# Fitting a nanobody to ribosomal protein bL25

A tyrosine sits on a β-strand of bL25, a large ribosomal subunit protein from Buchnera aphidicola, offering a binder both a ring to lie against and a hydroxyl to hydrogen bond with. Here, a nanobody facing that tyrosine was mutated by a script, and each mutant was compared with the best design so far, its parent. All structures and outcomes were computed, and none was checked by experiment.

Target: MLTLHAEIRKKTGKSSSRRLRKIYNKFPGIIYGTEKPSLHITIDHNEVINLQLNSTIYKKDLNIKLNNKKYLVKIKSIQRHPYKLKILHIDFLYSKN

Starting nanobody: QVQLQESGGGLVQAGGSLRLSCAASGSTVSIASMTWYRQAPGKQREWVATMFFGGSINYASSVEGRFTLSRDNAKNTVYLQMNSLKPEDTAVYYCNLARFFDEYWGQGTQVTVSS

A model of the two together, with the target as the first chain:
Amino acid sequence: MLTLHAEIRKKTGKSSSRRLRKIYNKFPGIIYGTEKPSLHITIDHNEVINLQLNSTIYKKDLNIKLNNKKYLVKIKSIQRHPYKLKILHIDFLYSKN
Amino acid sequence: QVQLQESGGGLVQAGGSLRLSCAASGSTVSIASMTWYRQAPGKQREWVATMFFGGSINYASSVEGRFTLSRDNAKNTVYLQMNSLKPEDTAVYYCNLARFFDEYWGQGTQVTVSS
């Protein structure tokens, strides 16, 4: 089973140019369907580079590791760059609902 | 400036139906993930349903089969049809629009289900 490593995302200083440079190699995601408010995360693009090529990924369960905790999820939507093999955003749904 | 306006809440007897609306301005619902949350007094906010970017829809197990999420792109509005309502569905219902790093909330609409 695939495991993605992620970090909790904070939305402070969004206009910073240094933050924009870091986004080149990381992208935002959201985990929906937990019993708590939605989890906002950031994922390194290198964690998911092979996922861009696998159309069956929507059917697979995977783990997201956050702060030594794992969330069993499915991918529900992927927003991709129109010209590059880059992911802009992923929505996840927690499977333990 | 993005604004979300919920409407359609009210008082209804158990077994009844309500349709909630979330009208958006300043952003487009069809290019975002649109979510309903609810919060009962003294409880944590609870995920209800999401229409994900790309069109797939999922519901919390507590409402699946009773609630239906839909979208009208011409009106830039999402709807939550709530059937077979139960007293435990009583809450303030909040609409949420999320796209990339941006997230927006409505002010909420009260739903009260009497036994």
């Amino acid at each position: 089973m695939l495991t993605l490593h992620a970090e909790i995302r904070k939305k402070t200083g969004k206009s910073s140019s240094r933050r924009l440079r870091k986004i080149y190699n990381k992208f935002p995601g959201i985990i929906y369907g937990t019993e708590k408010p939605s989890l906002h995360i950031t994922i390194d693009h290198n964690e998911v580079i092979n996922l861009q090529l696998n159309s069956t990924i929507y059917k697979k369960d995977l783990n997201i590791k956050l702060n030594n905790k794992k969330y069993l999820v499915k991918i529900k939507s992927i927003q991709r760059h129109p010209y590059k093999l880059k992911i802009l955003h992923i929505d996840f749904l927690y499977s333990k609902n | 400036q993005v604004q979300l306006q919920e409407s359609g809440g009210g008082l209804v007897q158990a077994g009844g139906s309500l349709r909630l609306s979330c009208a958006a301005s300043g952003s487009t619902v069809s290019i975002a993930s649109m979510t309903w949350y609810r919060q009962a007094p003294g409880k944590q906010r609870e995920w209800v349903a999401t229409m994900f970017f790309g069109g797939s829809i999922n519901y919390a197990s507590s409402v699946e089969g009773r609630f239906t999420l839909s979208r009208d792109n011409a009106k830039n509005t999402v709807y939550l049809q709530m059937n077979s309502l139960k007293p435990e569905d009583t809450a303030v219902y909040y609409c949420n629009l999320a796209r990339f790093f941006d997230e927006y909330w409505g002010q909420g609409t009260q739903v009260t289900v009497s036994s």

Numbering runs sequentially along each chain, without an antibody scheme. Every swap was made in the binder.

At the start, the binder's Thr35, Trp47 and Phe52 surrounded that tyrosine, the target's Tyr32. Binder Ser33, Tyr37, Asn58 and Glu103 hydrogen bonded to target Asp91, Ser38, Lys76 and His40, respectively.

## 1. Phe53Ser and Phe101Trp

The binding prediction for Phe53Ser with Phe101Trp was a gain. In CDR2, Phe53 had rested on the target's Gln79, whereas serine hydrogen bonded to its Ser77. In CDR3, the larger tryptophan extended the contact from target Pro28 to Lys26 and Phe27. A polar partner for serine and broader coverage by the indole could each have helped. This mutant became the parent.

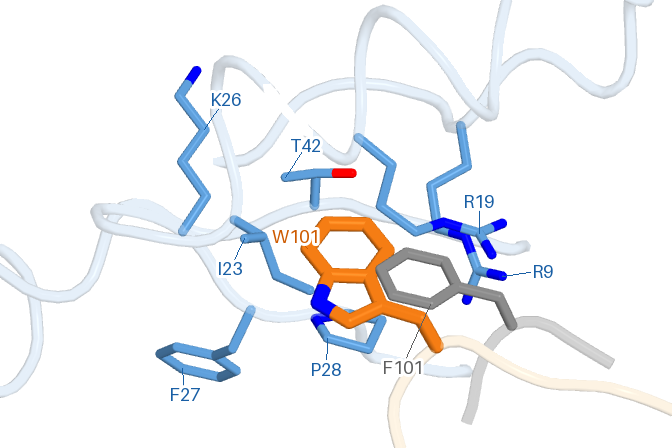
Phe101Trp near Ile23, Lys26, Phe27 and Pro28, with the old side chain gray, the new one orange and target residues blue. In every panel, a dashed line is a polar contact in that particular model; the text follows the consensus of the predictions, so the two can differ.

## 2. Arg99Ser and Phe100Gln

With Arg99Ser and Phe100Gln in CDR3, the binder was expected to bind worse. Position 99 only grazed the target either way. Phe100 had lain against the target's Gln79 and Leu88, with a backbone hydrogen bond to His89. Glutamine kept only the Gln79 contact, its backbone bonding to Ser17 and Arg21 instead. The binder's Trp101 left target Phe27 and Pro28 for Lys14, suggesting a displaced loop.

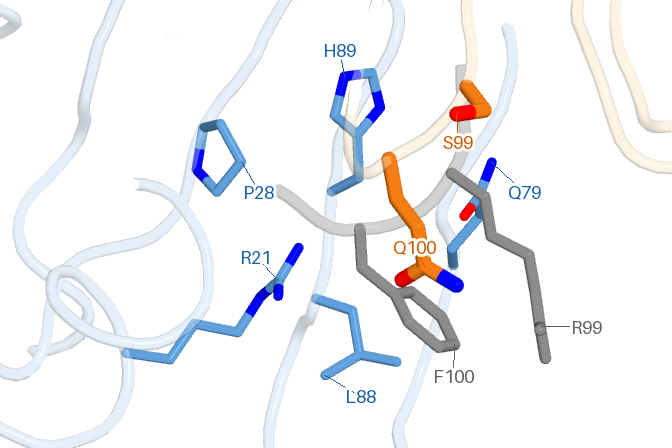
Phe100Gln and Arg99Ser near target Arg21, Gln79, Leu88 and His89.

## 3. Ala98Pro and Glu103Met

Ala98Pro and Glu103Met sent predicted binding far below the parent's. No reliable pose emerged, so only the old CDR3 contacts offered clues. Ala98 had brushed the target's Ile30 and Tyr32, and Glu103 had hydrogen bonded to its His40. Proline may have strained the loop, and methionine is a poor substitute for a carboxylate.

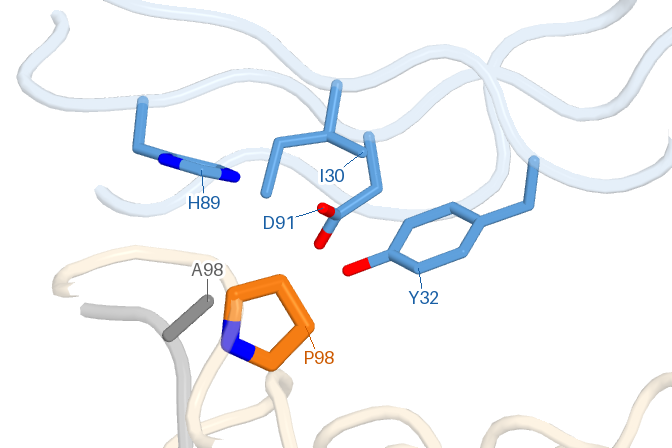
Ala98Pro, laid onto the parent's pose, near target Ile30, Tyr32, His89 and Asp91.

## 4. Thr50Met and Phe100His

Thr50Met with Phe100His weakened the modelled affinity. Like threonine, methionine touched the target's Tyr32 from CDR2. Histidine kept the contacts with target Leu88 and His89, reached Pro28, and met Gln79 through a backbone hydrogen bond. However, binder Thr35, Tyr37 and Trp47 lost their contacts with target Tyr32, Ser38 and Leu93, respectively. The longer methionine may have nudged those neighbors away.

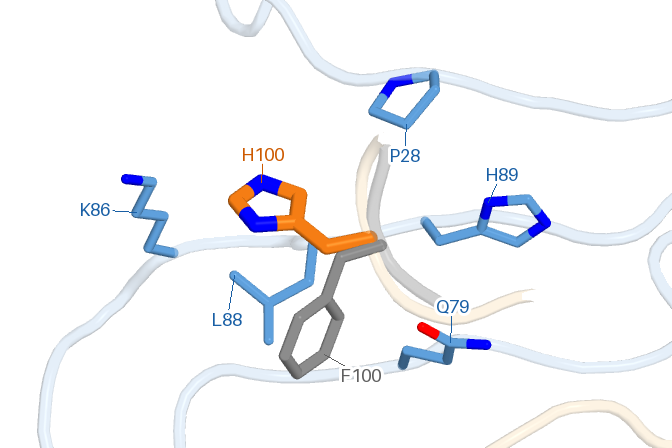
Phe100His near target Pro28, Gln79, Leu88 and His89.

## 5. Thr50Tyr, Ser53Gln and Ser56Tyr

The prediction for Thr50Tyr, Ser53Gln and Ser56Tyr was a large loss, and the complex could not be modelled with confidence. Thr50 had sat against the target's Tyr32, Ser53 had bonded to Ser77, and Ser56 had skimmed Lys76. All three CDR2 side chains grew, so crowding was a plausible cause.

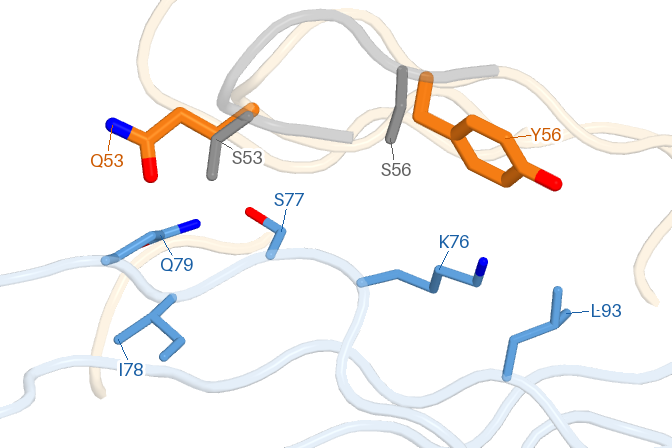
Ser53Gln and Ser56Tyr near target Lys76, Ser77 and Gln79.

## 6. Phe52Val, Phe100Leu and Trp101His

Carrying Phe52Val, Phe100Leu and Trp101His, the binder was predicted to bind far worse. Its placement was uncertain. Phe52 had spanned the target's Tyr32, Lys76 and Asp91, Phe100 had covered Gln79 and Leu88, and Trp101 had lain along Lys26, Phe27 and Pro28. Shrinking all three probably removed useful surface, though the blame could not be divided.

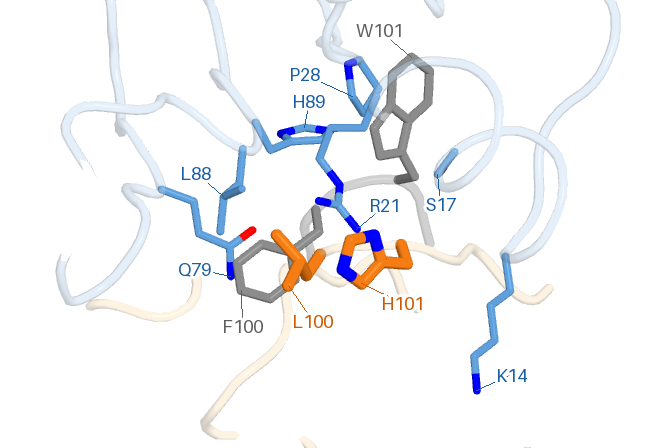
Trp101His and Phe100Leu near target Arg21, Pro28, Gln79 and Leu88.

## 7. Thr50His and Phe52Val

Under Thr50His and Phe52Val, computed binding fell steeply against the parent. No dependable pose was found. Both original CDR2 residues had touched the target's Tyr32. Valine lacks the reach and flat face of phenylalanine, and a ring added at position 50 apparently did not make up for it.

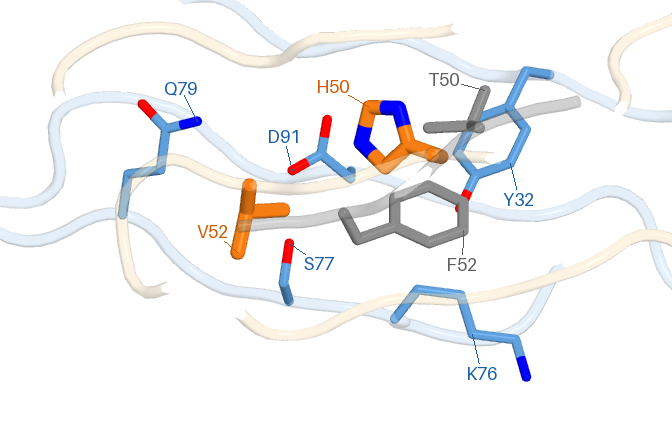
Phe52Val and Thr50His near target Tyr32, Lys76 and Asp91.

## 8. Ala98Tyr, Asp102Trp and Glu103Ser

Ala98Tyr, Asp102Trp and Glu103Ser greatly reduced the expected affinity and left the binding mode unresolved. Tyrosine may have been too large for the space Ala98 occupied near the target's Ile30 and Tyr32. Serine may have been too short to reach His40 as Glu103 had. Asp102 had no lasting target contact, so the role of its swap was unclear.

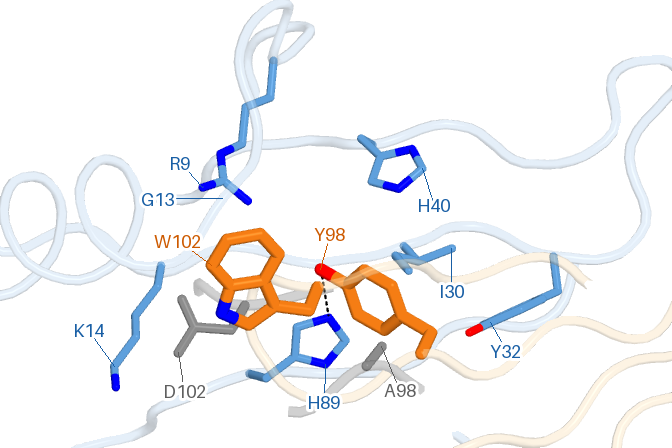
Ala98Tyr and Asp102Trp near target Arg9, Ile30, Tyr32 and His40.

## 9. Phe52Asn, Asn58Asp and Arg99Tyr

For Phe52Asn, Asn58Asp and Arg99Tyr, the predicted result was a heavy loss. Asn52 and Asp58 both hydrogen bonded to the target's Tyr32, and Asp58 turned a hydrogen bond with Lys76 into a salt bridge. Tyr99 found no stable partner.

Meanwhile, position 52 lost target Lys76, binder Thr35 left Tyr32, and binder Phe100 let go of Gln79 and His89. Polar groups pay to shed water, so the new bonds may have been worth less than the contacts that disappeared.

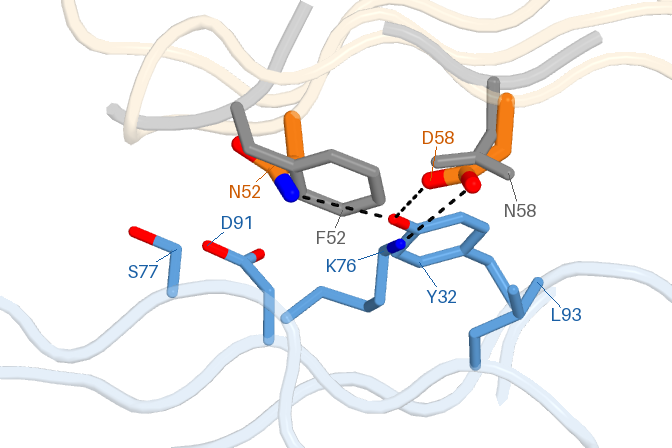
Phe52Asn and Asn58Asp near target Tyr32, Lys76, Asp91 and Leu93.

## 10. Ile31Leu, Ser33Asp and Ser56Pro

With Ile31Leu, Ser33Asp and Ser56Pro in place, the binder was expected to bind much more weakly. The model settled on no trustworthy pose. Ser33, in CDR1, had hydrogen bonded to the target's Asp91, so aspartate there would set two negative charges side by side. Ile31 and Ser56 had only grazed target Gln79 and Lys76, respectively, though proline could also have distorted CDR2.

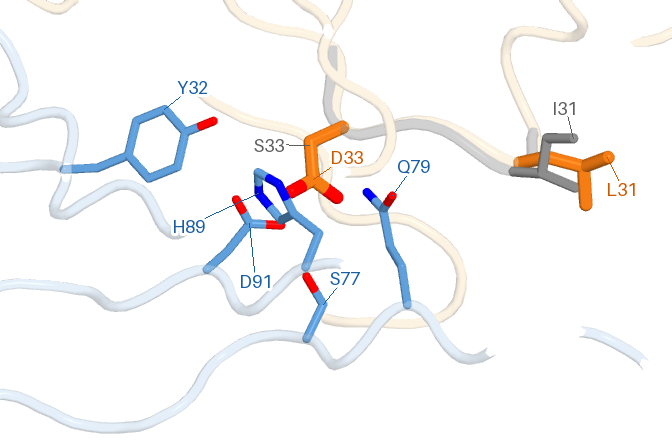
Ser33Asp and Ile31Leu, laid onto the parent's pose, near target Tyr32, Gln79 and Asp91.

## 11. Phe52Arg and Asn58Thr

Phe52Arg and Asn58Thr took predicted binding well below the parent's, with no convincing complex. Both original CDR2 residues had contacted the target's Lys76. Arginine would bring a like charge beside that lysine while removing the ring from Tyr32. The shorter threonine might also miss the hydrogen bond that Asn58 had made.

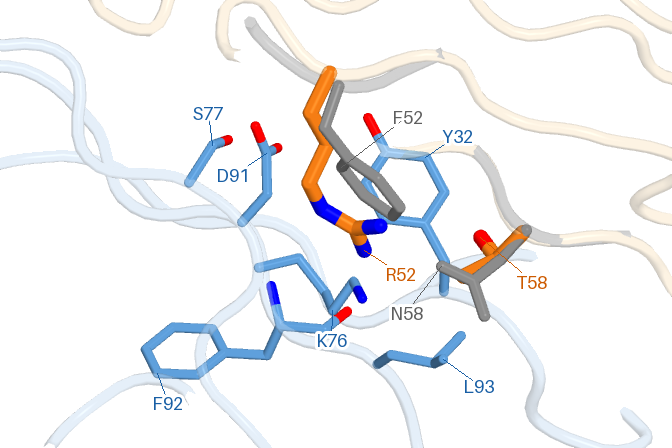
Phe52Arg and Asn58Thr, laid onto the parent's pose, near target Tyr32, Lys76, Asp91 and Leu93.

## 12. Phe100Gly and Asp102Ala

Phe100Gly with Asp102Ala improved the modelled affinity. Glycine gave up the ring's contacts with the target's Gln79 and Leu88, but kept the backbone hydrogen bond to His89 and added one to Gln79. The binder's Ser33 also bonded to Gln79. Glycine's flexibility may have let CDR3 settle closer. Position 102 stayed off the target, although an indirect effect remained possible. This mutant became the parent.

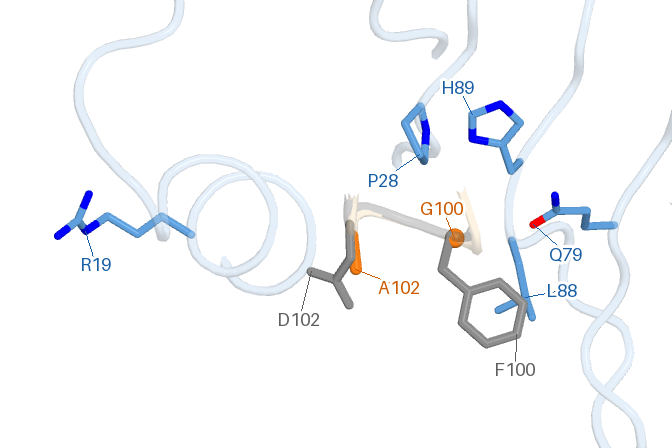
Phe100Gly and Asp102Ala near target Pro28, Gln79, Leu88 and His89.

## 13. Ser56Asn and Gly100Pro

The forecast for Ser56Asn and Gly100Pro was a large loss of binding. Position 56 still only brushed the target's Lys76. Proline leaned on target His89 and its backbone bonded to Arg9, but glycine's backbone bonds to Gln79 and His89 were gone. Binder Ser33 and Ala98 lost their bonds to Gln79 too. Proline's rigid ring and missing backbone NH offered a likely explanation.

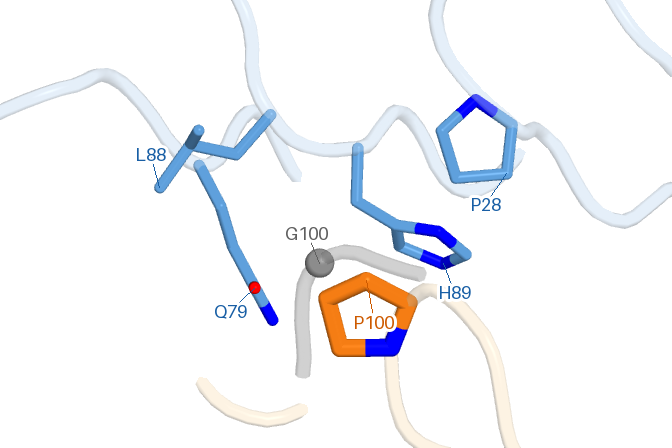
Gly100Pro near target Pro28, Gln79, Leu88 and His89.

## 14. Ser33Thr, Gly54Ser and Ala98Asn

Given Ser33Thr, Gly54Ser and Ala98Asn, the binder was predicted to bind better. Thr33 kept the hydrogen bonds to the target's Gln79 and Asp91 and nestled against Asp91. Where Gly54 had skimmed target Ser77, serine rested on it and bonded to the Lys76 backbone. Asn98 kept its backbone bond to Gln79 and filled out toward Ile30 and His89.

The binder's Ser56 also gained a hydrogen bond to Lys76. Each swap added a little bulk while preserving existing bonds, so any of them may have contributed. This mutant became the parent.

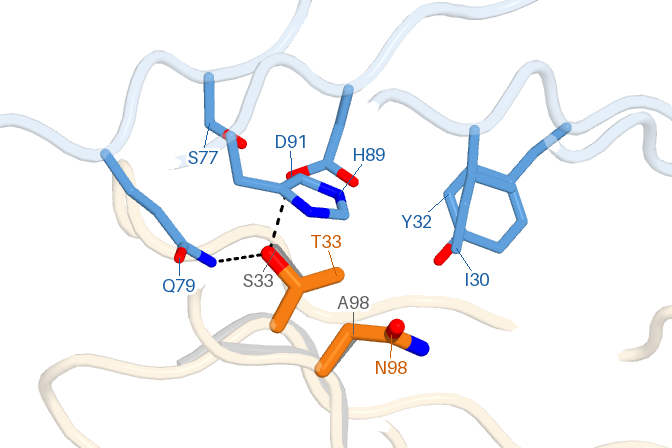
Ser33Thr and Ala98Asn near target Ile30, Gln79, His89 and Asp91.

## 15. Thr33Leu and Thr50Ser

After Thr33Leu and Thr50Ser, computed binding dropped far below the parent's. The pose became unreliable. Leucine has no hydroxyl to offer the target's Gln79 and Asp91, and might bury them without a partner. Serine lacks a methyl group that may have helped Thr50 fit against target Tyr32.

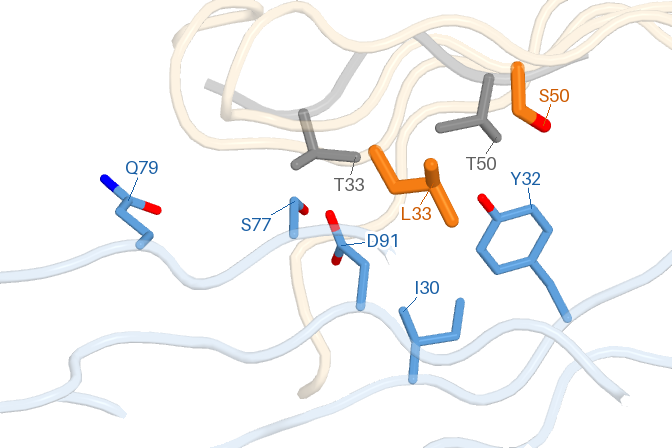
Thr33Leu and Thr50Ser near target Tyr32, Gln79 and Asp91.

## 16. Gly100Ser and Trp101Asp

Gly100Ser with Trp101Asp lowered the predicted affinity. Serine hydrogen bonded to the target's Gln79 but lost glycine's bond to His89. In the parent, Trp101 had spread over target Arg9, Ile23, Lys26, Phe27, Pro28 and Thr42. Aspartate stayed on Pro28, formed a salt bridge with Arg9, and bonded to Gly13, Ser17 and His40.

The pose shifted, pulling binder Trp47 off target Tyr32. The new polar bonds apparently did not repay the lost coverage.

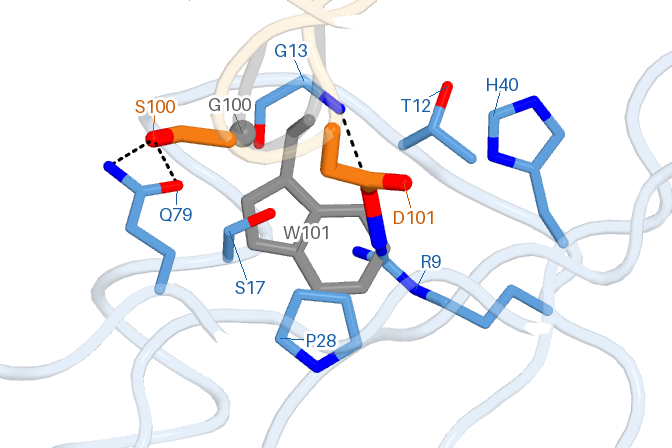
Trp101Asp and Gly100Ser, with the old binder laid onto the new pose, near target Arg9, Gly13, Ser17, His40 and Gln79.

## 17. Phe52Ser and Ser56Asn

The binding prediction for Phe52Ser and Ser56Asn was a steep loss. Serine hardly reached the target's Tyr32, Lys76 and Asp91, where the ring had rested. Asn56 still bonded to Lys76, now to its backbone. The binder moved, and its Thr35, Ser53 and Ser54 came away from target Tyr32, Gln79 and Ser77, respectively. The ring had probably helped seat those neighbors.

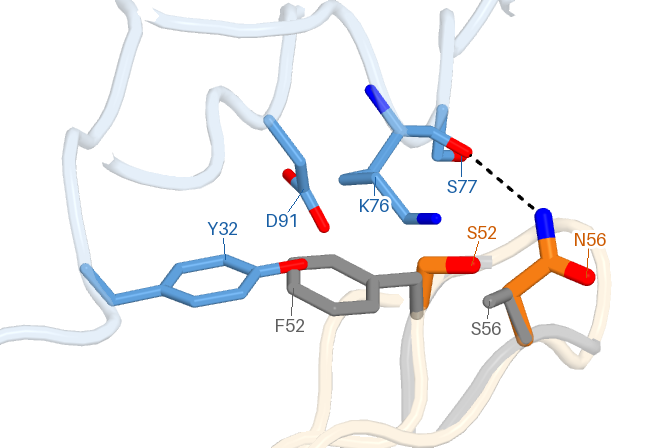
Phe52Ser and Ser56Asn near target Tyr32, Lys76, Ser77 and Asp91.

## What bL25 wants from a binder

Mutant 14 was the best overall, with a confidently modelled interface and far better predicted binding than the start. It carried Ser33Thr, Phe53Ser, Gly54Ser, Ala98Asn, Phe100Gly, Phe101Trp and Asp102Ala.

Final nanobody: QVQLQESGGGLVQAGGSLRLSCAASGSTVSIATMTWYRQAPGKQREWVATMFSSGSINYASSVEGRFTLSRDNAKNTVYLQMNSLKPEDTAVYYCNLNRGWAEYWGQGTQVTVSS

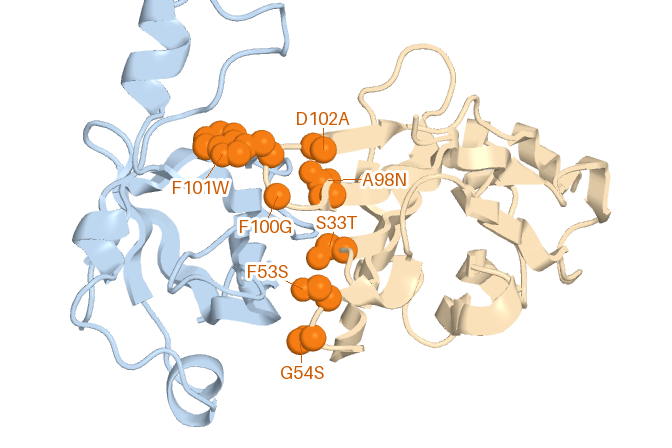
The final complex, with the target pale blue, the binder pale orange and side chains that differ from the start as orange spheres.

Swaps always came in groups, so the preferences at single positions are inferences. The predictions favored two aromatic anchors on the binder. One was Phe52, which joined Thr35, Trp47 and Thr50 around the target's Tyr32. The other was Trp101, lying across the patch around target Phe27 and Pro28.

Elsewhere they favored compact polar residues. Binder Thr33 paired with target Gln79 and Asp91, while serines at 53, 54 and 56, along with Asn58, met target Lys76 and Ser77. In CDR3, Asn98 and Gly100 presented backbone to target Gln79 and His89, and the longer Glu103 reached His40.

The predictions argued against replacing Phe52 or Thr50, shrinking Trp101, putting an acidic or greasy side chain at 33, or placing proline in the contacting loops. Even a new salt bridge looked like a poor trade when it came with the loss of an aromatic anchor.